The target was an OmpR/PhoB-type domain-containing protein from Lachnospiraceae, and the sequence used may represent just one of its domains.

Target sequence: MLSVLSDEIGFEPVQSVTSPILSFPGLEIKLYQRRVLRDGEDISLTRLEYGTLAYLASSPGRVFTQEQIFEAVWDMNSDSCHSSVVNVICNLRKKIELDSKNPAYIKTLLGVGYKFGMERSGG

Starting binder, a 68-residue minibinder: SAFAERFRYEYDGRVYTFAEMVAALEEIRAKLSGKDAAEYQEVLDYFRNVEDAENARSLFRAMMRVLQ

Here is the predicted structure of the unmutated complex.
């Protein structure tokens, strides 16, 4: 029985698992892992920042109001004293945009809402 | 579209057809100029093609308040 102890116990990478990935020029969102890469580099986002990004990027070009983003991403138990949608978007842009004052990914639509302004990459 | 033909929304005590919603937003658009007008027009173009009821209601509420 001792020879069995040399078997490949506990060494199994999950090779066949396919995770949904949202790919855009310069940005990758691995939804299963909740990871975001900018030009291949991991970006550390808060829960609200990641949730907001994933929500918008899952429906590129779709316009969402602040109300819709809040309802989809904020937990009512977190209360409204935490960062607002506007503040979360501001901080998110600082982390993912090349120039947060001229955003390419997260576009603001005058007092109405936001959209993810890039289409998915073909490759 | 089928959605646009059937969608109705009560806002501020009045029931709107989708066509009436678009007309009300066009009136607000006409009062804007410059960059504000361009951004509002972009949302209005999106709104004309919306087929999600919750999205339509939320957008309409936000767009009707832009001049407030």

The site on the target combined a hydrophobic patch, formed by Val63, Leu109, Leu110 and Val112, with polar Thr65 and Gln68 and charged Arg62, Glu67 and Lys115. The binder met this surface with its third and fourth helices and the loop between them. All structures and binding effects described here were predicted by computation, and none was measured.

A script chose the changes, all in the binder. Each variant was built from, and compared with, the best design up to that point, called the current lead.

## Variant 1: positions 32 and 43

The first variant changed leucine 32 to phenylalanine and valine 43 to leucine. Leu32, in a loop, had no steady contact with the target, while Val43, in helix 3, rested against target Leu109 and Val112.

It ranked far higher than the starting design and became the current lead, carrying both changes forward. Leu43 kept valine's partners, and Phe32 reached target Leu110. Binder Tyr40 and Val66 also settled against that leucine, and binder Tyr46 gained a hydrogen bond to the backbone of target Val63. The larger side chains probably buried the hydrophobic patch more fully, though neither could be credited alone.

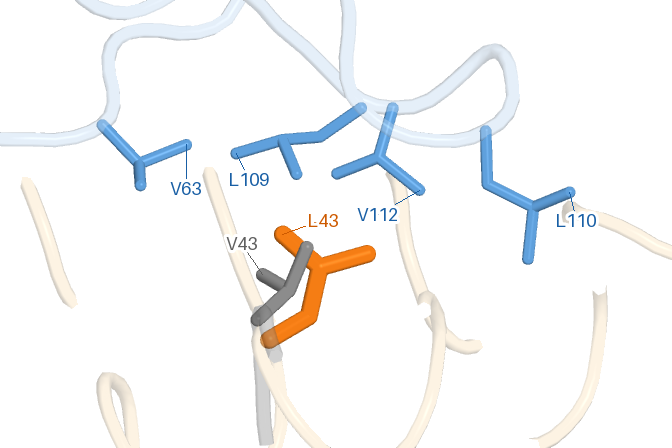
Valine 43 to leucine, with the old side chain in gray, the new one in orange, and target Val63, Leu109, Leu110 and Val112 in blue. The close-ups each come from a single predicted structure, whose polar contacts are dashed; the text goes by what most predictions agree on, which may be fewer bonds.

## Variant 2: positions 36 and 58

Next came aspartate 36 to serine and serine 58 to glycine. Asp36, in helix 3, lay against target Leu110. Ser58, in helix 4, hydrogen-bonded to target Thr65 and Glu67 and touched Gln68.

The pair was computed to be strongly unfavorable. Ser36 only grazed target Leu110, Gly58 hardly reached target Thr65, and binder Leu59 lost contact with that threonine. Glycine lacks a hydroxyl and tends to destabilize helices, so both effects may have contributed.

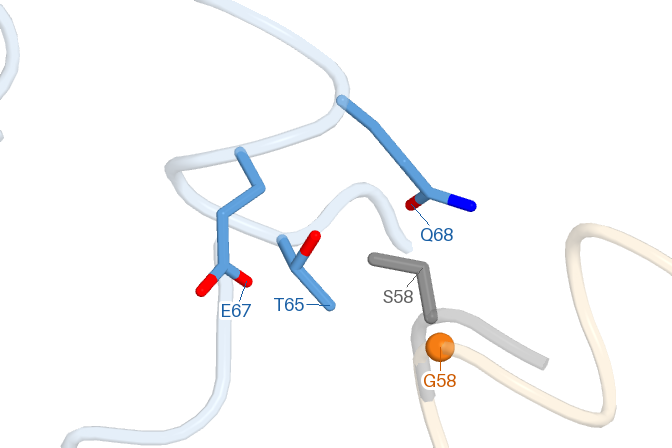
Serine 58 to glycine, beside target Thr65, Glu67 and Gln68.

## Variant 3: positions 43 and 46

Both changes fell in helix 3: leucine 43 to isoleucine and tyrosine 46 to glycine. Leu43 contacted target Leu109 and Val112, while Tyr46 lay across target Arg62 and Val63, hydrogen-bonding to the latter's backbone.

This variant ranked far below the current lead and could not be placed reliably on the target, leaving no contacts to interpret. Removing the whole tyrosine side chain was a plausible cause, although isoleucine's branching near the backbone may also have mattered.

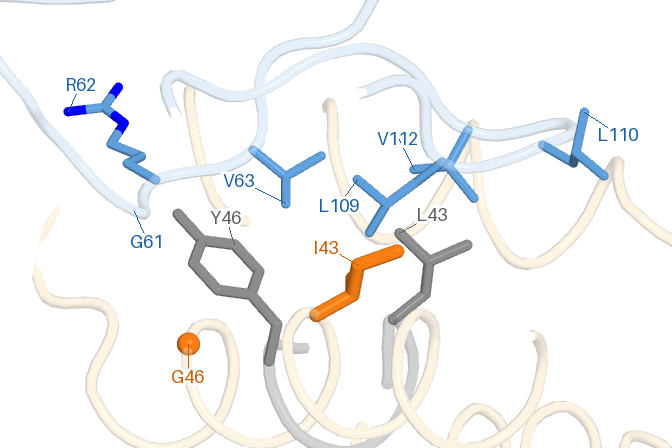
Leucine 43 to isoleucine and tyrosine 46 to glycine, with target Arg62, Val63, Leu109 and Val112.

## Variant 4: positions 42 and 46

Glutamate 42 to proline was paired with tyrosine 46 to tryptophan. Glu42, in helix 3, touched target Leu109 and formed a salt bridge with target Lys115; Tyr46 covered target Arg62 and Val63.

The result was computed to be highly unfavorable, and no dependable binding arrangement emerged. Proline removed the charge and probably distorted the helix, so tryptophan could not be judged separately.

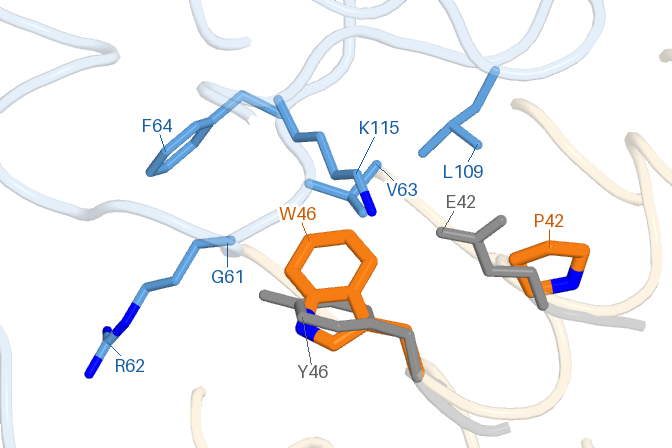
Glutamate 42 to proline and tyrosine 46 to tryptophan, overlaid on the lead's pose near target Arg62, Val63, Leu109 and Lys115.

## Variant 5: positions 40 and 46

This variant changed tyrosine 40 to asparagine and tyrosine 46 to methionine. The first ring leaned on target Leu110, the second on target Arg62 and Val63.

It ranked much lower, with its position on the target uncertain. Neither replacement offered a broad aromatic face, and methionine could not donate tyrosine's hydrogen bond, which may explain the drop.

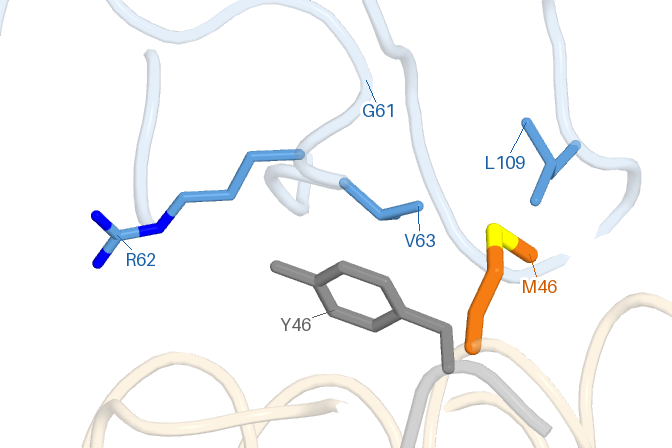
Tyrosine 46 to methionine, near target Arg62, Val63 and Leu109.

## Variant 6: positions 42 and 62

Here the changes were glutamate 42 to leucine and alanine 62 to arginine. Glu42 engaged target Leu109 and Lys115, and binder Ala62, in helix 4, sat against target Val112.

Together they were computed to be very unfavorable, yielding no trustworthy model of the complex. Leucine could not keep the salt bridge, and arginine may have brought a charge too close to the hydrophobic patch.

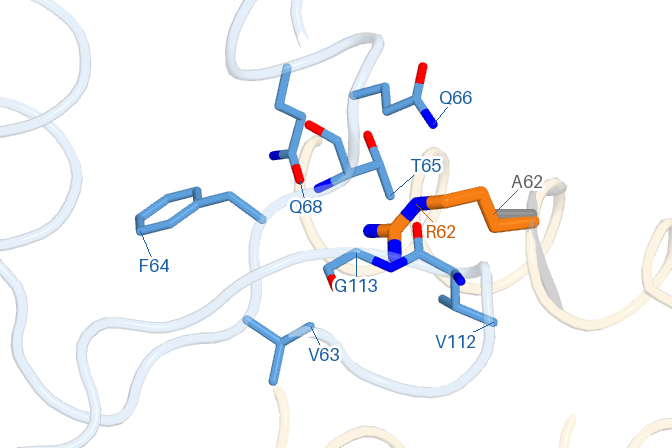
Alanine 62 to arginine, superimposed on the lead's pose beside target Val63, Thr65, Gln68 and Val112.

## Variant 7: positions 39 and 62

Glutamate 39 to glutamine accompanied alanine 62 to glutamine. Glu39, in helix 3, pressed against target Leu110 and hydrogen-bonded to its backbone; Ala62 touched target Val112.

The variant ranked about level with the current lead, which was retained. Gln39 preserved glutamate's interactions, and Gln62 reached target Thr65 as well as Val112. Unless opposing effects cancelled, position 39 did not need a charge, and position 62 had room for a longer, flexible side chain.

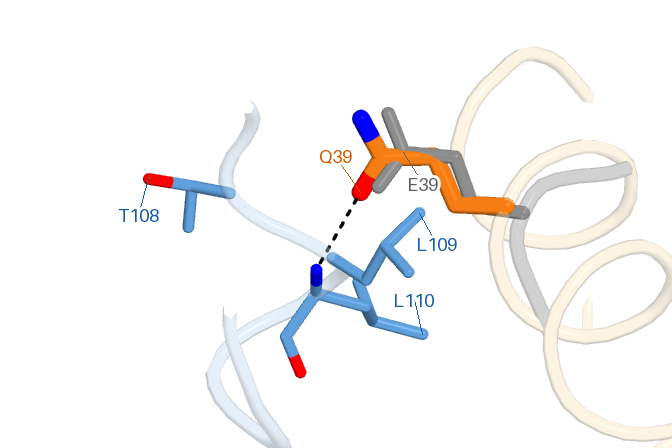
Glutamate 39 to glutamine, alongside target Thr108, Leu109 and Leu110.

## Variant 8: positions 43 and 63

The next pair was leucine 43 to phenylalanine and methionine 63 to alanine. Leu43 met target Leu109 and Val112, and binder Met63 met the same valine from helix 4.

It ranked far lower. Phe43 kept leucine's partners, but Ala63 scarcely reached target Val112. Although binder Val66 gained contact with target Gly111, binder Tyr40 left target Leu110, and binder Asn55 and Ser58 lost their respective hydrogen bonds to target Val63 and Thr65. Redistributing bulk probably shifted how the helices sat on the site.

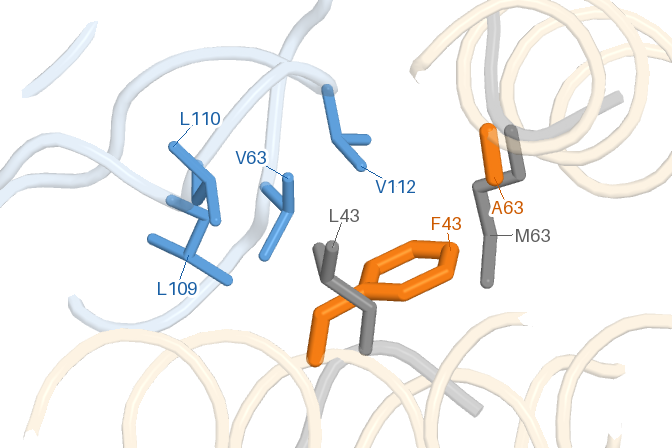
Leucine 43 to phenylalanine and methionine 63 to alanine, with target Val63, Leu109, Leu110 and Val112.

## Variant 9: positions 39 and 62

Glutamate 39 to aspartate was combined with alanine 62 to leucine. Glu39 hydrogen-bonded to the backbone of target Leu110, and Ala62 adjoined target Val112.

The combination was computed to be strongly unfavorable, and its placement was unresolved. Since glutamine had been tolerated at both positions, aspartate may have been too short for the hydrogen bond, or branched leucine awkward to fit.

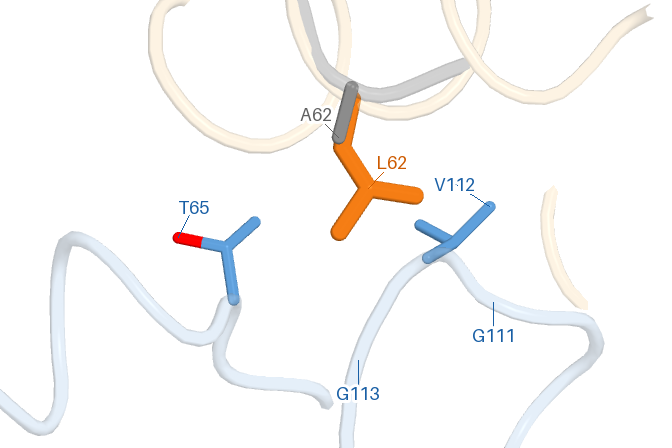
Alanine 62 to leucine, laid onto the lead's pose near target Thr65, Gly111 and Val112.

## Variant 10: positions 55 and 62

Helix 4 received asparagine 55 to alanine and alanine 62 to serine. Asn55 hydrogen-bonded to target Gln68 and the backbone of target Val63, while Ala62 contacted target Val112.

This variant ranked lower than the current lead. Ser62 stayed against the valine, but Ala55 merely brushed target Gln68. Binder Tyr46 lost its hydrogen bond to target Val63, binder Leu59 left that residue, and binder Phe32 left target Leu110. The asparagine amide may therefore have helped align the wider interface.

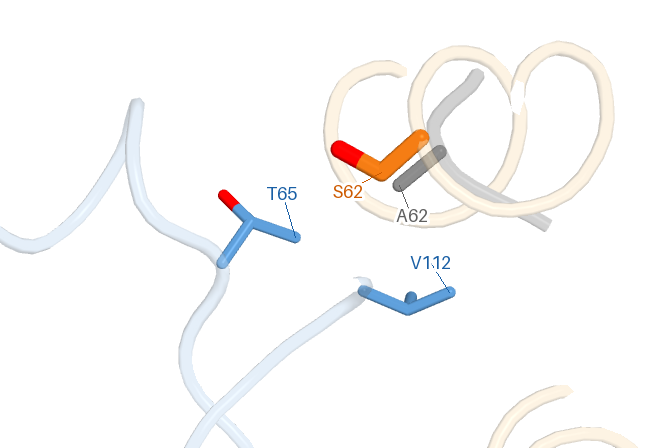
Alanine 62 to serine, next to target Thr65 and Val112.

## Variant 11: positions 39 and 59

The changes were glutamate 39 to histidine and leucine 59 to tyrosine. Glu39 touched and hydrogen-bonded to target Leu110; Leu59, in helix 4, nestled against target Val63 and Thr65.

A much lower ranking followed, without a credible bound arrangement. Histidine may have lacked the reach of glutamate or glutamine, and tyrosine may have crowded the interface.

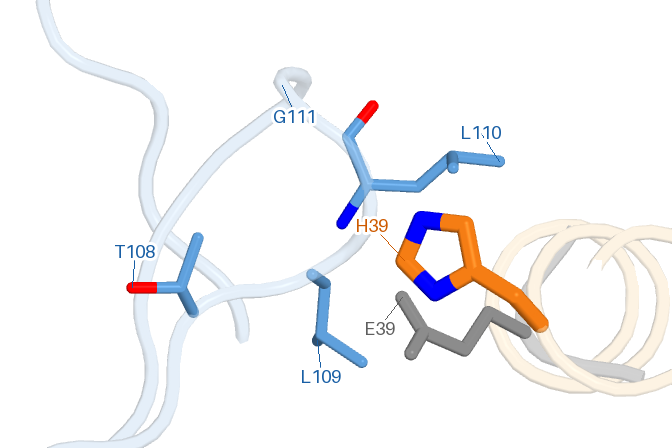
Glutamate 39 to histidine, overlaid on the lead's pose by target Thr108, Leu109 and Leu110.

## Variant 12: positions 36 and 66

Aspartate 36 to isoleucine came with valine 66 to tyrosine. Asp36 bordered target Leu110, and Val66, near the end of helix 4, touched target Leu110 and Val112.

These changes were computed to be highly unfavorable. Tyr66 retained valine's partners, but Ile36 made only glancing contact with target Leu110. Binder Phe32, Leu59 and Met63 parted from target Leu110, Val63 and Val112, respectively. The large ring may have displaced its neighbors.

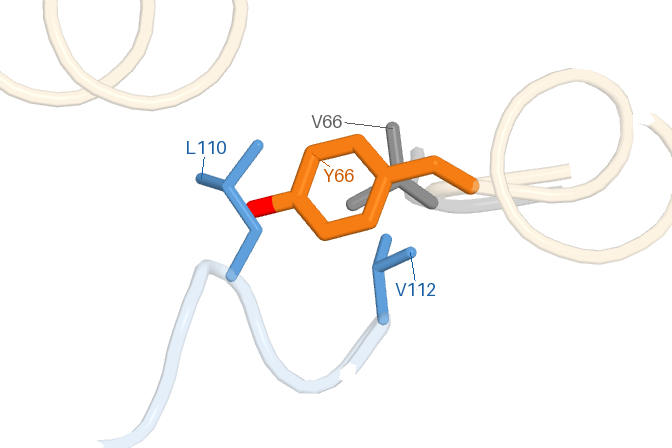
Valine 66 to tyrosine, with target Leu110 and Val112.

## Variant 13: positions 36 and 59

This variant changed aspartate 36 to tyrosine and leucine 59 to lysine. Asp36 rested on target Leu110, and Leu59 on target Val63 and Thr65.

It ranked far lower, and the prediction did not settle on a binding orientation. Partly burying lysine's charge was one possible cost, and accommodating tyrosine's bulk was another.

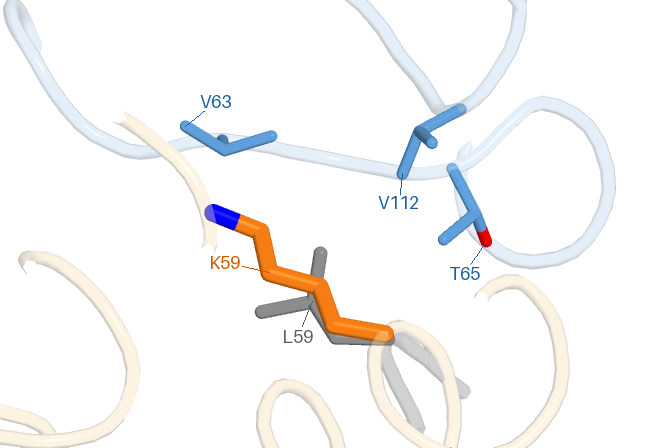
Leucine 59 to lysine, superimposed on the lead's pose near target Val63, Thr65 and Val112.

## Variant 14: positions 43 and 63

Leucine 43 to glutamine was tried with methionine 63 to valine. Both original side chains contacted target Val112, and Leu43 also met target Leu109.

The pair was computed to be very unfavorable, and no reliable complex was predicted. Glutamine presumably put a polar amide against hydrophobic surface, while the shorter valine may have left a gap.

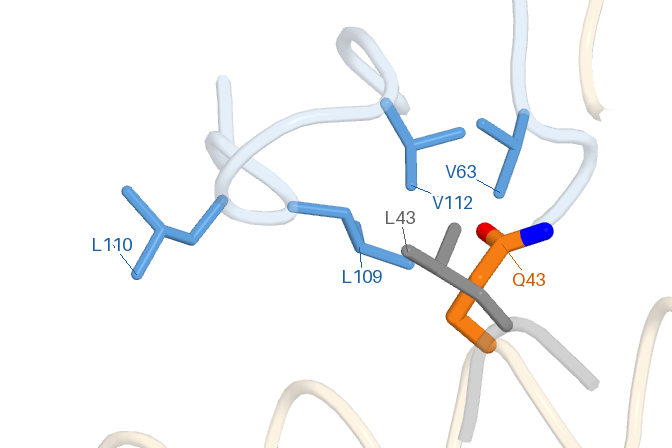
Leucine 43 to glutamine, among target Val63, Leu109, Leu110 and Val112.

## Variant 15: positions 28 and 66

Isoleucine 28 to leucine was paired with valine 66 to glutamine. Ile28, in helix 2, made no consistent target contact, whereas Val66 touched target Leu110 and Val112.

The variant ranked higher and became the current lead, with both changes kept. Leu28 still lacked steady contact, and Gln66 touched only target Val112. Binder Glu39 gained contact with target Leu109, and binder Leu43 and Leu67 with target Leu110. Meanwhile binder Leu59 left target Val63, and binder Leu43 and Met63 left target Val112. Repacking around the target's leucines may have helped, but these mixed shifts did not clearly explain the gain.

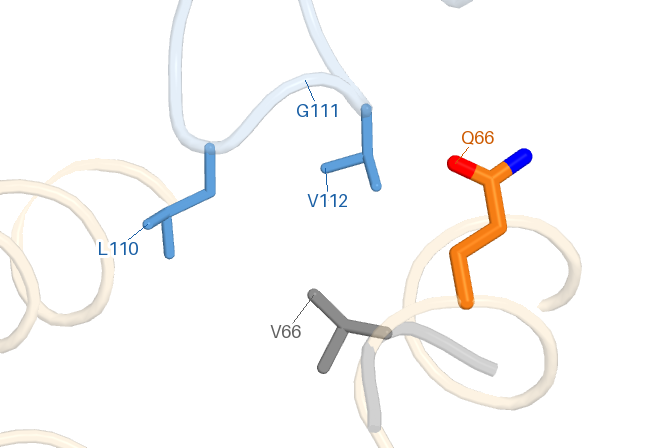
Valine 66 to glutamine, beside target Leu110, Gly111 and Val112.

## Variant 16: positions 42 and 52

The next changes were glutamate 42 to aspartate and aspartate 52 to glutamine. Glu42 touched target Leu109 and paired with target Lys115. Asp52, in the loop between helices 3 and 4, formed a salt bridge with target Arg62.

Against the new lead, this variant ranked far lower and had no well-defined placement. Shortening one acid and neutralizing the other probably disrupted the charge pairing.

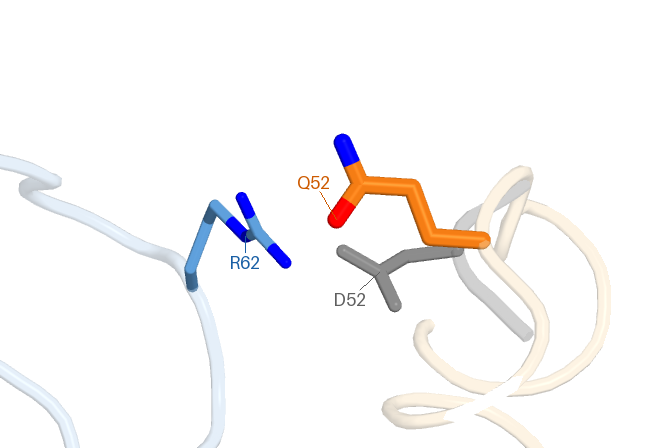
Aspartate 52 to glutamine, laid onto the lead's pose beside target Arg62.

## Variant 17: positions 52 and 61

Aspartate 52 to tryptophan accompanied arginine 61 to tyrosine. Asp52 formed its salt bridge with target Arg62, and binder Arg61, in helix 4, formed another with target Glu67.

The outcome was computed to be strongly unfavorable, with the bound geometry left uncertain. Aromatic rings can interact with charged groups, but here they apparently could not substitute for complementary charges.

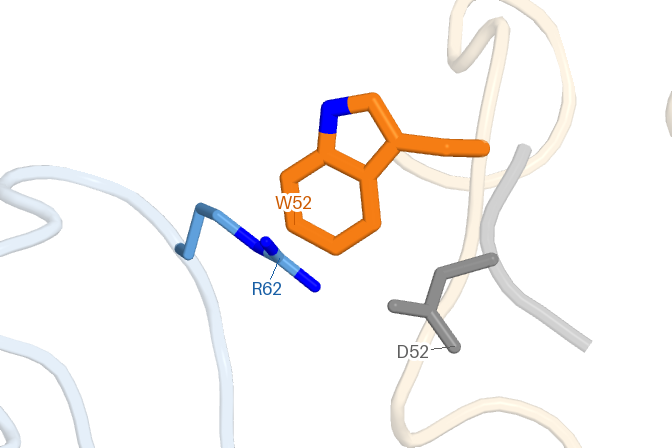
Aspartate 52 to tryptophan, overlaid on the lead's pose near target Arg62.

## Variant 18: positions 7 and 43

This variant combined phenylalanine 7 to tyrosine with leucine 43 to valine, the starting residue there. Phe7, in a loop, had no stable target contact; Leu43 lay against target Leu109 and Leu110.

It ranked much lower and could not be positioned with confidence. That agreed with a benefit from leucine's longer reach in variant 1. However, the starting design had formed a modelled interface with valine, so an effect of Tyr7 on the fold remained possible.

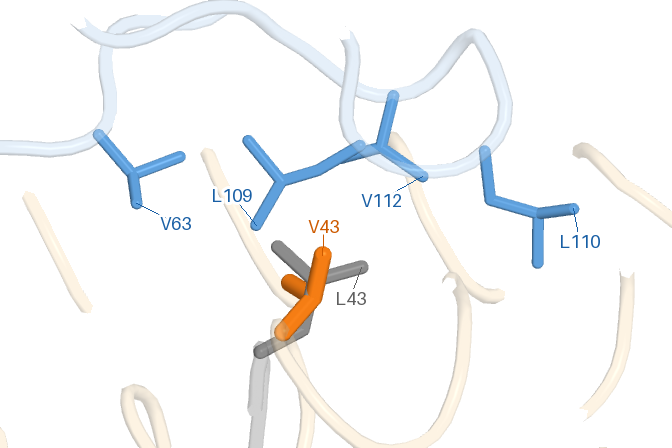
Leucine 43 to valine, with target Val63, Leu109, Leu110 and Val112.

## Variant 19: positions 32 and 39

Phenylalanine 32 to isoleucine came with glutamate 39 to tyrosine. Phe32 covered target Leu110, while Glu39 touched target Leu109 and Leu110 and hydrogen-bonded to the latter's backbone.

The changes were computed to be highly unfavorable, and no convincing complex resulted. Isoleucine may have fallen short of the target, as leucine originally had, and tyrosine may have been too bulky to reproduce the hydrogen bond.

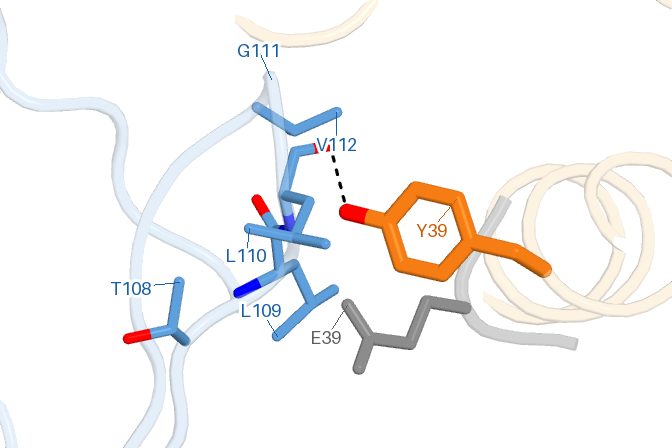
Glutamate 39 to tyrosine, near target Leu109, Leu110 and Val112.

## The resulting design and the target's preferences

Variant 15 was the best design overall, ranking far higher than the start with a confidently predicted interface. It carried isoleucine 28 to leucine, leucine 32 to phenylalanine, valine 43 to leucine and valine 66 to glutamine.

Final sequence: SAFAERFRYEYDGRVYTFAEMVAALEELRAKFSGKDAAEYQELLDYFRNVEDAENARSLFRAMMRQLQ

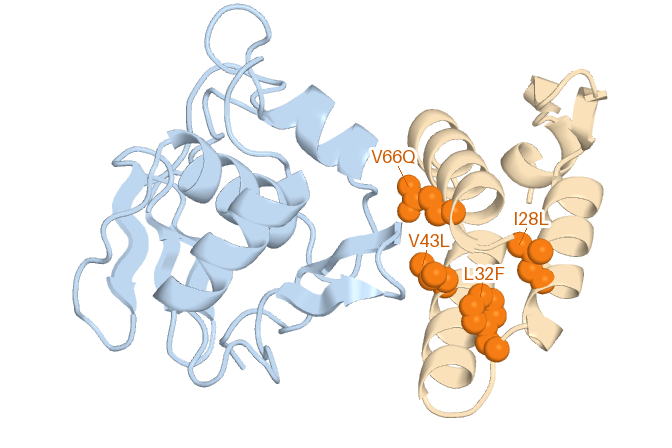
The final complex, with the target in pale blue, the binder in pale orange, and side chains differing from the start as orange spheres.

Because changes always came in pairs, preferences at single positions remained inferences. The predictions favored close hydrophobic cover of target Leu109, Leu110 and Val112, supplied by aromatic rings at binder positions 32 and 40 and leucines at 43 and 67, with Asp36 and Gln66 alongside. Binder Tyr46 offered both a ring and a hydrogen bond at target Arg62 and Val63, and binder Leu59 covered target Thr65.

Around that core, they favored hydrogen bonding from glutamate or glutamine at binder position 39, asparagine at 55 and serine at 58. They also favored opposite charges, with binder Glu42, Asp52 and Arg61 facing target Lys115, Arg62 and Glu67, respectively.

The predictions argued against proline or glycine in the contacting helices, removing the salt bridges, replacing binder Leu43 or Tyr46, shortening binder Met63, and introducing lysine at binder position 59 or tyrosine at 36, 39, 59 or 66. Overall, they favored side chains sized to fit the hydrophobic patch while leaving its surrounding polar contacts intact.